The binder in this study covered a largely helical patch on YigI, a medium/long-chain acyl-CoA thioesterase. One helix ran through the patch, exposing a mix of greasy and polar side chains. Neighboring helices added more hydrophobic surface, and the target's N-terminal segment lay alongside. The binder was a 121-residue nanobody, numbered here sequentially along its chain rather than by an antibody scheme. All structures and binding changes described are a computational model's predictions, not observations.

Target sequence: MLNDQQQQWTGHITAENQSDINMILEQLCIAFNSSPFYTHNNLKMRVVDGQIEGYVEMAAHLIGNVKFQILHGGVSATILDSMGGVVAMSELYRRSTPETFEETTKKVGKLATLDLRVDYLAPGRGKYFIAKAQVVRLGRKSCLMRMDLHNDQGIHIATGTASYVY

Starting nanobody: QVQLVESGGGLVQAGGSLRLSCAASGFTISVWRMEWYRQAPGKEREGLAGIGPSGHGTRYADSVKGRFTISRDNAKNTVYLQMNSLKPEDTAVYYCNVAHDILGITIPLYWGQGTQVTVSA

Structure prediction before any mutation:
């Protein structure tokens, strides 16, 4: 029989509460990976070292410049926008409390891109690409995110910033 | 470590009742959706009942509606399935799981090992 005195959720993920955030991160990845849009763009979300990152395998339908086999710039932008969004969602949950958890879920459900800027740094060549995002500022109703895309050789393909509202 | 442990299964005659319990450890059920499933030999696993974190969002499969009742006791970190008017067709292994409704879908995450329920004619 479990002890009736369970640890109360304090709203911050500590070492003792790490499984709650890992559960949320895993569920976010499953939710995004179930979308036909992300499947069509070969974008898969995965948890690496307690953070969500995106993995994109190169494929013919992602190529914009057929002669040089370069990832379409719009695909790069799609990847970065998606990464900013899912990482923002994960960070909203990471800062939630048991009392705010339901409200956080509502915010995540309405999270939308306000703007996106992408700077293309190198041609999108590679066998696969890794996308990452980090919080620049996480506010009550909006956030600013920084996103980066690298190829399988570590070459920095693109960088972006985006604002999301929720 | 996240664990779900089902109990309360057993042998019961048709028309009888059982109450299943699902004790959670390694996480607090208070923010999570909890669900019951069953799997009979040779059949696909079937969703039976679910309950949202606040006790709202209760749903039942048609095959058990009116006979089964899901409930939760967040203070005891436990979910229950009250099963009445049992039929031989209810014979199965019963599982609970922890899930979350996110981005328009319900995502089950961890499962218990199950408890056997056998309903004799």
């Amino acid at each position: 029989m479990l002890n009736d005195q369970q640890q109360q959720w304090t709203g911050h993920i500590t070492a003792e509460n790490q499984s709650d955030i890992n559960m949320i991160l895993e569920q976010l990845c499953i939710a995004f990976n179930s979308s036909p849009f992300y499947t069509h763009n070969n974008l898969k979300m995965r948890v690496v070292d307690g953070q969500i990152e995106g993995y994109v395998e190169m494929a013919a339908h992602l190529i914009g410049n057929v002669k040089f086999q370069i990832l379409h710039g719009g695909v790069s932008a799609t990847i970065l926008d998606s990464m900013g969004g899912v990482v923002a969602m994960s960070e909203l949950y990471r800062r939630s409390t048991p009392e705010t958890f339901e409200e956080t879920t509502k915010k995540v459900g309405k999270l939308a891109t306000l703007d996106l800027r992408v700077d293309y740094l190198a041609p999108g060549r590679g066998k696969y690409f890794i996308a990452k995002a980090q919080v620049v500022r996480l506010g009550r109703k909006s956030c600013l995110m920084r996103m980066d895309l690298h190829n399988d050789q570590g070459i920095h393909i693109a960088t972006g910033t985006a604002s999301y509202v929720y | 470590q996240v664990q779900l442990v089902e109990s309360g299964g057993g042998l019961v005659q048709a028309g009888g009742s059982l109450r299943l319990s699902c004790a959670a450890s390694g996480f607090t059920i208070s923010v999570w959706r909890m669900e019951w499933y069953r799997q009979a030999p040779g059949k696909e696993r079937e969703g039976l009942a679910g309950i949202g974190p606040s006790g709202h969002g209760t749903r039942y499969a048609d095959s058990v509606k009116g006979r089964f009742t899901i409930s939760r006791d967040n203070a005891k970190n436990t979910v229950y399935l009250q099963m009445n008017s049992l039929k031989p067709e209810d014979t199965a292994v019963y599982y609970c799981n922890v899930a979350h409704d996110i981005l328009g879908i319900t995502i089950p995450l961890y499962w218990g090992q199950g408890t056997q329920v056998t309903v004799s004619a």

At the start, the nanobody's CDR1 loop rested V31 against target P98 and F101, and W32 against target M23 and I24. Its CDR3 loop spread I102, L103, I105 and I107 over the target's helix from Q27 to F32 and the surface beside it. A script chose the substitutions, all in the nanobody, and each trial was compared with the best design so far, called the baseline.

Trial 1, G26L/L103M, was predicted to bind more weakly. In CDR1, the backbone of G26 had made a hydrogen bond to target S19, while in CDR3, L103 had nestled among target A31, F32, M89 and V108. The variant had no reliable placement, so its contacts could not be read. Methionine is hydrophobic too, but more flexible than leucine, and may have filled that hollow less well. The change at 26 could also have been responsible.

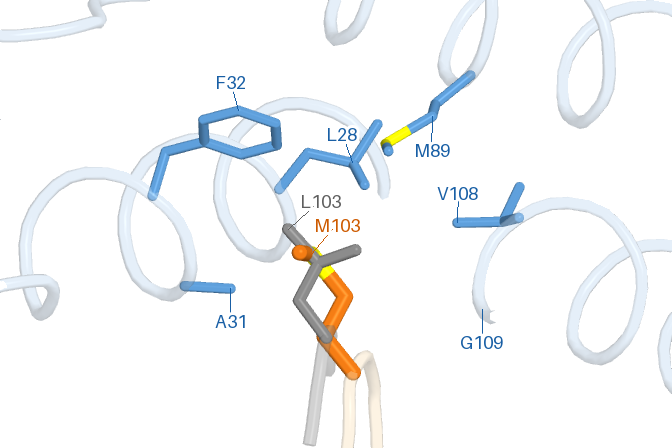
L103M among target L28, A31, F32, M89, V108 and G109, with the old side chain in gray, the new one in orange and target residues in blue. Throughout, dashed lines are the polar contacts of just the one model drawn; the text counts only contacts that most of the models share.

Trial 2 made L103I alone, and it ranked lower. Again the model could not settle on a binding arrangement. Isoleucine has the same atoms as leucine but branches closer to the backbone, which suggests that the hollow between target F32 and M89 was sensitive to shape as well as greasiness. The starting design remained the baseline.

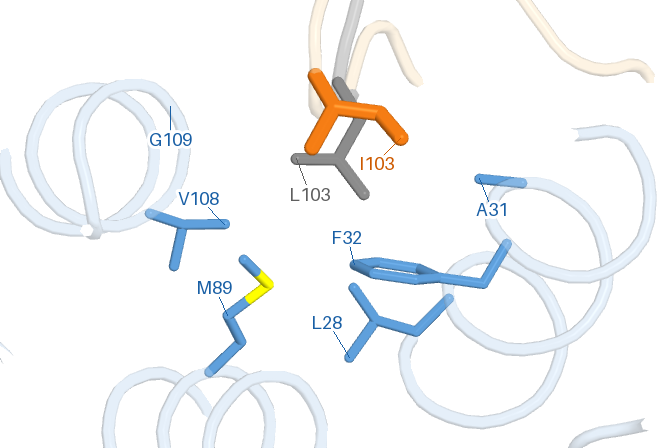
L103I with target L28, A31, F32, M89, V108 and G109.

In trial 3, G26Q was predicted to improve binding and became the baseline. The backbone hydrogen bond at 26 moved from target S19 to Q18 as the nanobody shifted. Nanobody V2 reached target I13 and T14, and W32 also met I13, while F27 and V98 left target M23 and V31 left target P98. Since the glutamine bonded through its backbone, the benefit may have come from repositioning the loop.

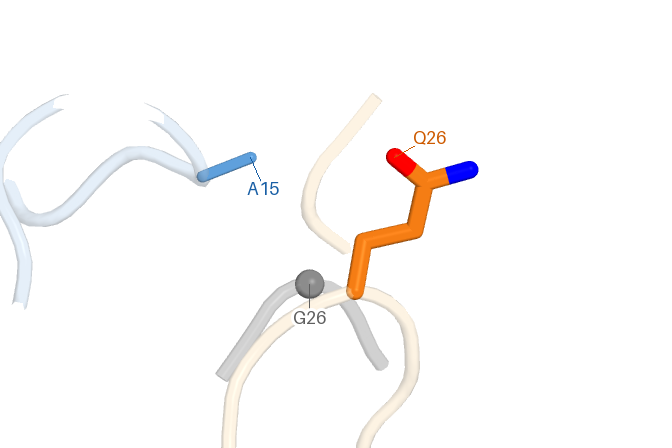
G26Q near target A15, with the old binder laid onto the new pose.

Trial 4, I102L/P108R, ranked higher and was carried forward. Leucine at 102 kept isoleucine's contacts with target L28 and Y93 and added Q27. Nanobody P108 had leaned on target Q6, whereas the arginine found no steady partner. With another shift, nanobody F27 returned to target M23, V31 met target W9 and W32 met target Q27, while the contacts with I13 and T14 disappeared. Either a better fit at 102 or a backbone freed from proline could explain the gain.

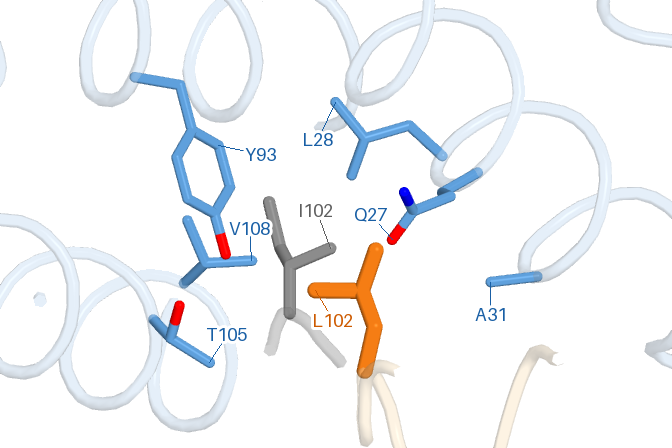
I102L with target Q27, L28, A31, Y93, T105 and V108.

F27L, in trial 5, was predicted to bind far more weakly. The phenylalanine had lain against target M23, but the smaller leucine only grazed target D20. Hydrogen bonds from nanobody H100 to target Q27 and from Y110 to target E26 were lost as well. Trial 3 had ranked higher despite losing the same M23 contact, so the ring may also have mattered for supporting CDR1.

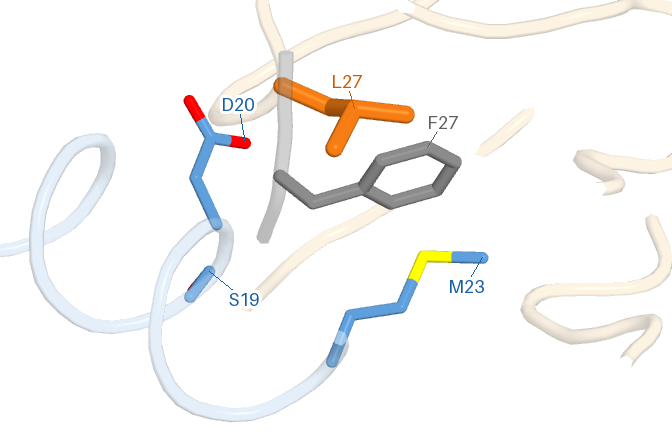
F27L beside target S19, D20 and M23.

Trial 6 combined V31S/V98I/D101Y and ranked much lower, with no dependable placement. Nanobody V31 had sat against target W9, P98 and F101, a hydrophobic cluster that a small, polar serine would be expected to suit poorly. Nanobody V98 and D101 had only brushed target M23 and T105, respectively, but both became bulkier, so the blame could not be assigned.

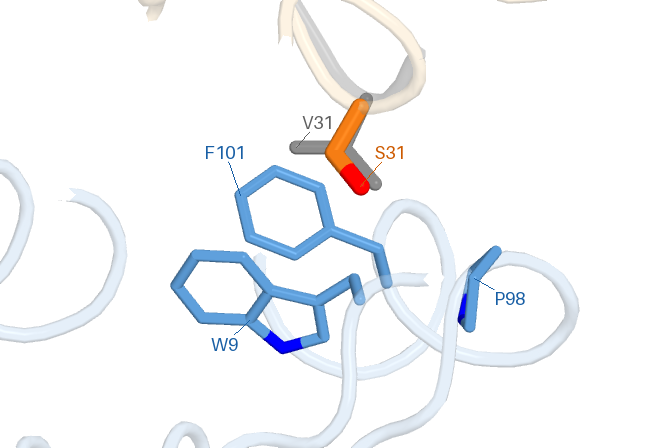
V31S with target W9, P98 and F101, the variant laid onto the earlier design's pose.

In trial 7, H100Q/Y110M was predicted to impair binding. Glutamine at 100 still touched target Q27 and F101 but lacked the histidine's hydrogen bonds to target Q27 and T105. Methionine at 110 stayed on target M23 without the tyrosine's bond to E26, and nanobody L102 slipped off target Y93. Any of these losses could have contributed.

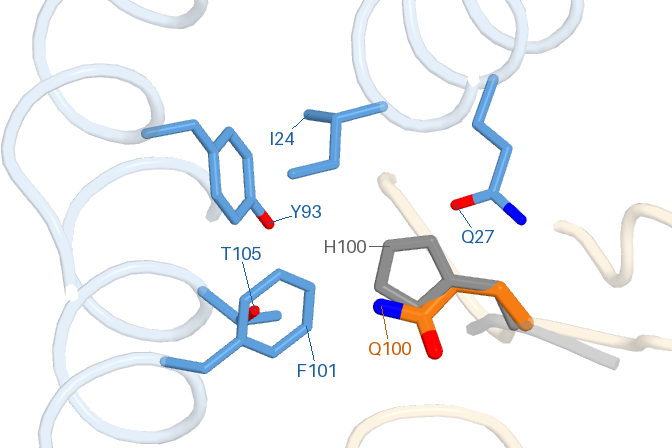
H100Q with target I24, Q27, Y93, F101 and T105.

Trial 8, T28A/Y110F, was predicted to bind more tightly and became the baseline. Nanobody T28 had touched target Q7 and hydrogen-bonded to D20, and alanine only skimmed both. Phenylalanine at 110 gave up the bond to target E26 but lay against both M23 and Q27. These hydrogen bonds were apparently dispensable, perhaps because exposed polar groups can bond about as well with water. The ring's added contact may have helped, though neither substitution was tested alone.

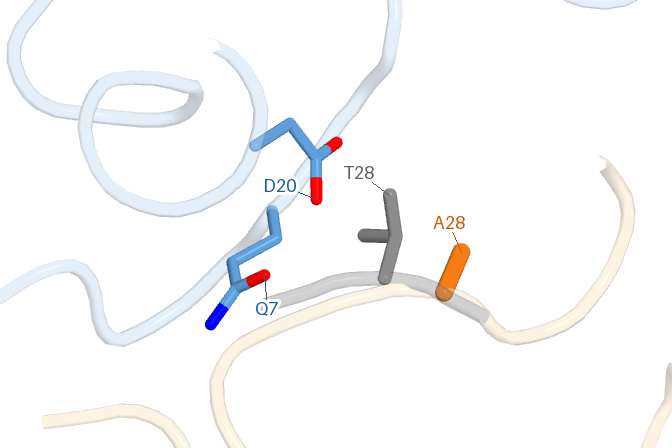
T28A near target Q7 and D20.

Trial 9 removed a single methyl group with T106S, and the design ranked far lower. Neither threonine nor serine had a lasting contact with the target. Nanobody L109 moved from target E26 to Q27, and F110 lost Q27, but these changes hardly explain so large a drop. One possibility is that threonine's branched side chain helped hold CDR3 in shape.

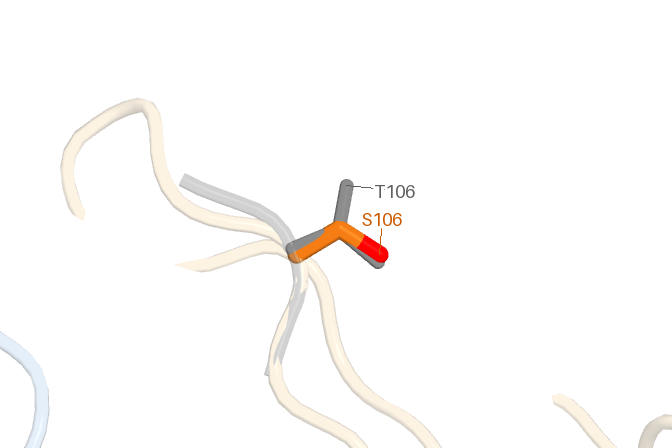
T106S, with no target residue close enough to be drawn.

L102Y/L103Y/I105S, in trial 10, was predicted to impair binding severely, and the model could not place the variant with confidence. Nanobody L102 had contacted target Q27, L28 and Y93, L103 had filled its hollow, and I105 had covered target A31. The tyrosines may have been too large for these spaces, while serine offered little hydrophobic surface.

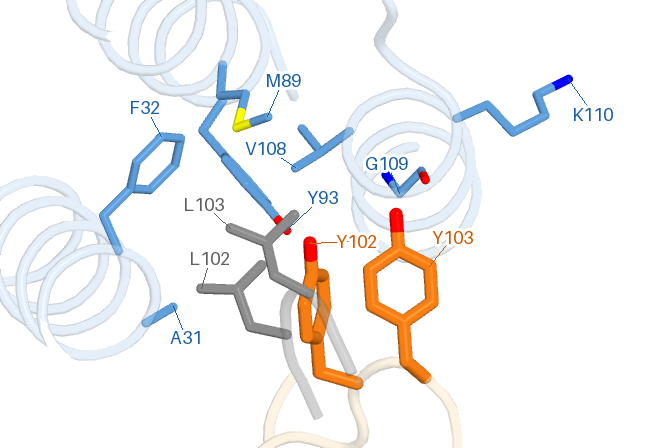
L102Y and L103Y with target A31, F32, M89, Y93, V108, G109 and K110, the variant laid onto the earlier design's pose.

Trial 11, L103K/I105V/I107P, ranked much lower and also left the binding arrangement unresolved. In the old position, lysine would have carried a charge into the greasy hollow, and valine would have offered less cover for target A31. Proline replaced an isoleucine that had spanned target Q27, I30 and A31, and it would also have constrained the backbone. Their separate costs were unknown.

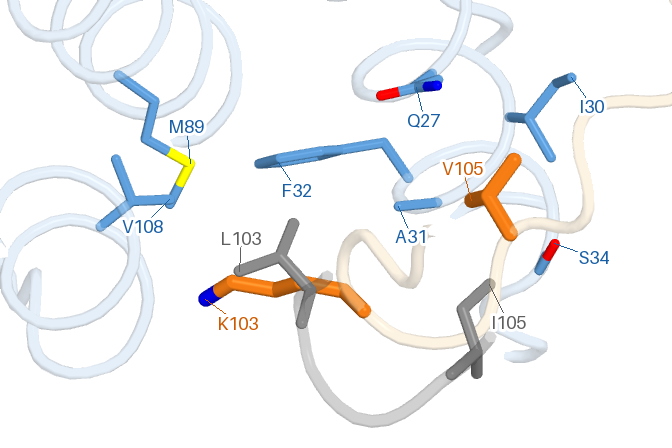
L103K and I105V with target Q27, I30, A31, F32, S34, M89 and V108, the variant laid onto the earlier design's pose.

In trial 12, G50D was predicted to bind more weakly. This CDR2 position made no steady target contact with either residue, so the effect was probably indirect. As the nanobody shifted, its V2 and V98 came away from target M23 and its I107 from target A31, while L109 gained target Q27.

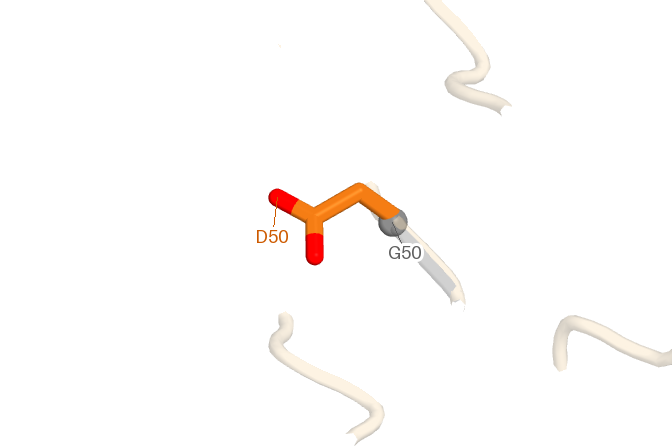
G50D, with the old binder laid onto the new pose and no target residue close enough to be drawn.

Trial 13, T106S/I107F, ranked lower, leaving the trial 8 design as the baseline. Phenylalanine at 107 kept target Q27 and I30 and traded A31 for W9, while S106 formed a backbone hydrogen bond with target Q7. Elsewhere, nanobody W32, P53 and L109 gained target D20, E102 and Q27, respectively, but V2 and V98 lost target M23 and L109 lost E26. The drop was smaller than with T106S alone, hinting that the new ring offset some of the cost.

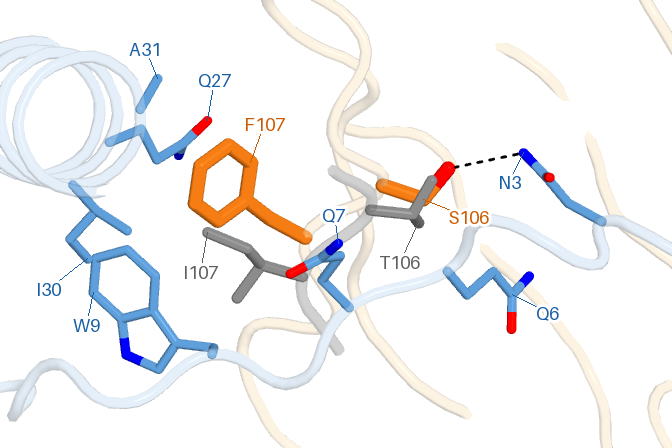
I107F and T106S with target N3, Q6, Q7, W9, Q27, I30 and A31, the old binder laid onto the new pose.

Trial 14, G50D/H100N/I107F, was predicted to bind more tightly, and all three substitutions were kept. The nanobody adopted a different pose. Asparagine at 100 preserved the hydrogen bond to target Q27 that the longer glutamine had lacked in trial 7. F107 again bridged target W9, Q27 and I30, and D50 just grazed target L2. G50D had ranked lower alone, and I107F had done so beside T106S, so either H100N contributed substantially or the substitutions depended on one another.

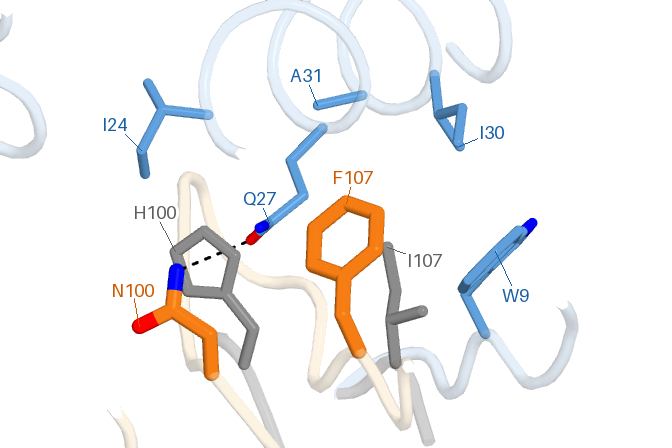
I107F and H100N with target W9, I24, Q27, I30 and A31, the old binder laid onto the new pose.

In trial 15, V31A/F107Y ranked far lower, and no trustworthy placement emerged. Nanobody V31 had contacted target D20, P98 and F101, and alanine would have reached less of that surface. Tyrosine added a hydroxyl to the ring lodged between target W9 and I30, where it may have lacked room or a bonding partner. Either could account for the loss.

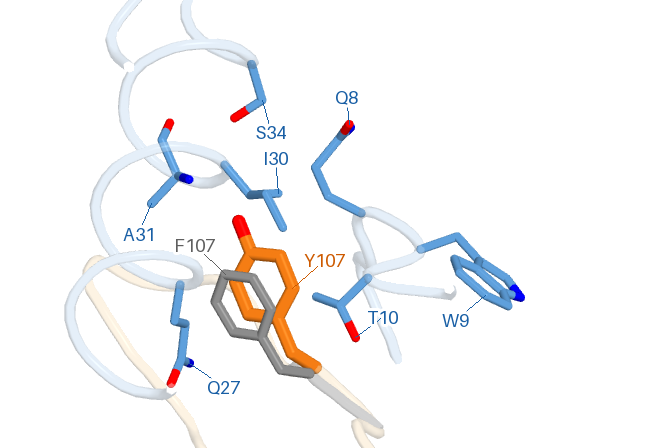
F107Y with target Q8, W9, T10, Q27, I30, A31 and S34.

Trial 16, L102I/I105L, was predicted to bind far more weakly. Isoleucine at 102 held target Q27 and L28 but lost Y93, and leucine at 105 held target A31 but lost Q7. Nanobody W32, L109 and F110 also left target F101, Q27 and M23, respectively, although V2 gained target I13 and L109 gained W9. Both substitutions merely moved a branch point, suggesting again that shape mattered in this loop.

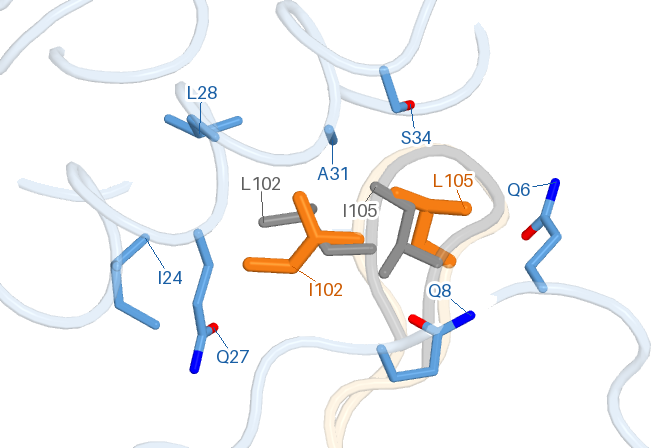
L102I and I105L with target Q6, Q8, I24, Q27, L28, A31 and S34.

The best design overall was that of trial 14, carrying G26Q/T28A/G50D/H100N/I102L/I107F/P108R/Y110F. It ranked far higher than the start, and its interface was predicted with confidence. Besides covering the helices, CDR3 ran along the target's N-terminal strand, with G104, T106 and R108 making backbone hydrogen bonds across target Q7, W9 and G11. Nanobody T106 and R108, which had earlier lacked steady partners, also bonded to target Q6 and Q8, respectively.

Final nanobody: QVQLVESGGGLVQAGGSLRLSCAASQFAISVWRMEWYRQAPGKEREGLADIGPSGHGTRYADSVKGRFTISRDNAKNTVYLQMNSLKPEDTAVYYCNVANDLLGITFRLFWGQGTQVTVSA

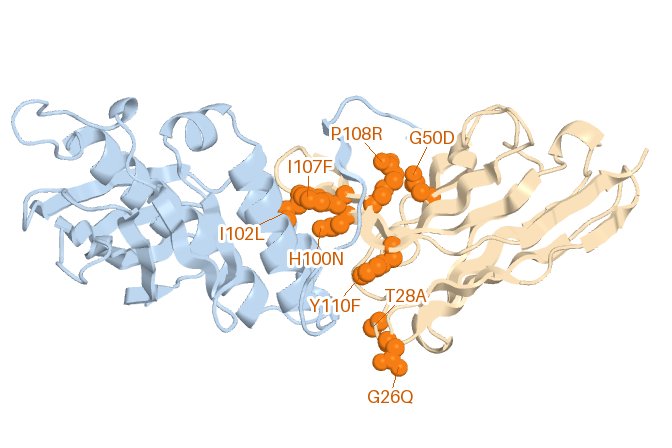
The whole final complex, with the target in pale blue, the binder in pale orange and side chains that differ from the start as orange spheres.

Against this target, the predictions favored a closely fitted hydrophobic CDR3. That meant leucine at 103 among target A31, F32, M89 and V108, leucine at 102 against target L28 and Y93, and isoleucine at 105 over target A31. The best design also placed phenylalanine at 107 between target W9 and I30, phenylalanine at 110 on target M23, and a short hydrogen-bonding side chain at 100 beside target Q27, though these arrived in combinations. In CDR1, the predictions favored glutamine at 26 and valine at 31 against target P98 and F101, with the untested W32 covering target M23 and I24.

They argued against trimming nanobody F27 or T106, and against variants that put charged, polar or bulky residues at 102, 103 and 105. Even exchanging leucine and isoleucine there could be costly. Hydrogen bonds to target D20 and E26 appeared expendable, while the favored design combined a snug fit on the helices with backbone pairing along the neighboring strand.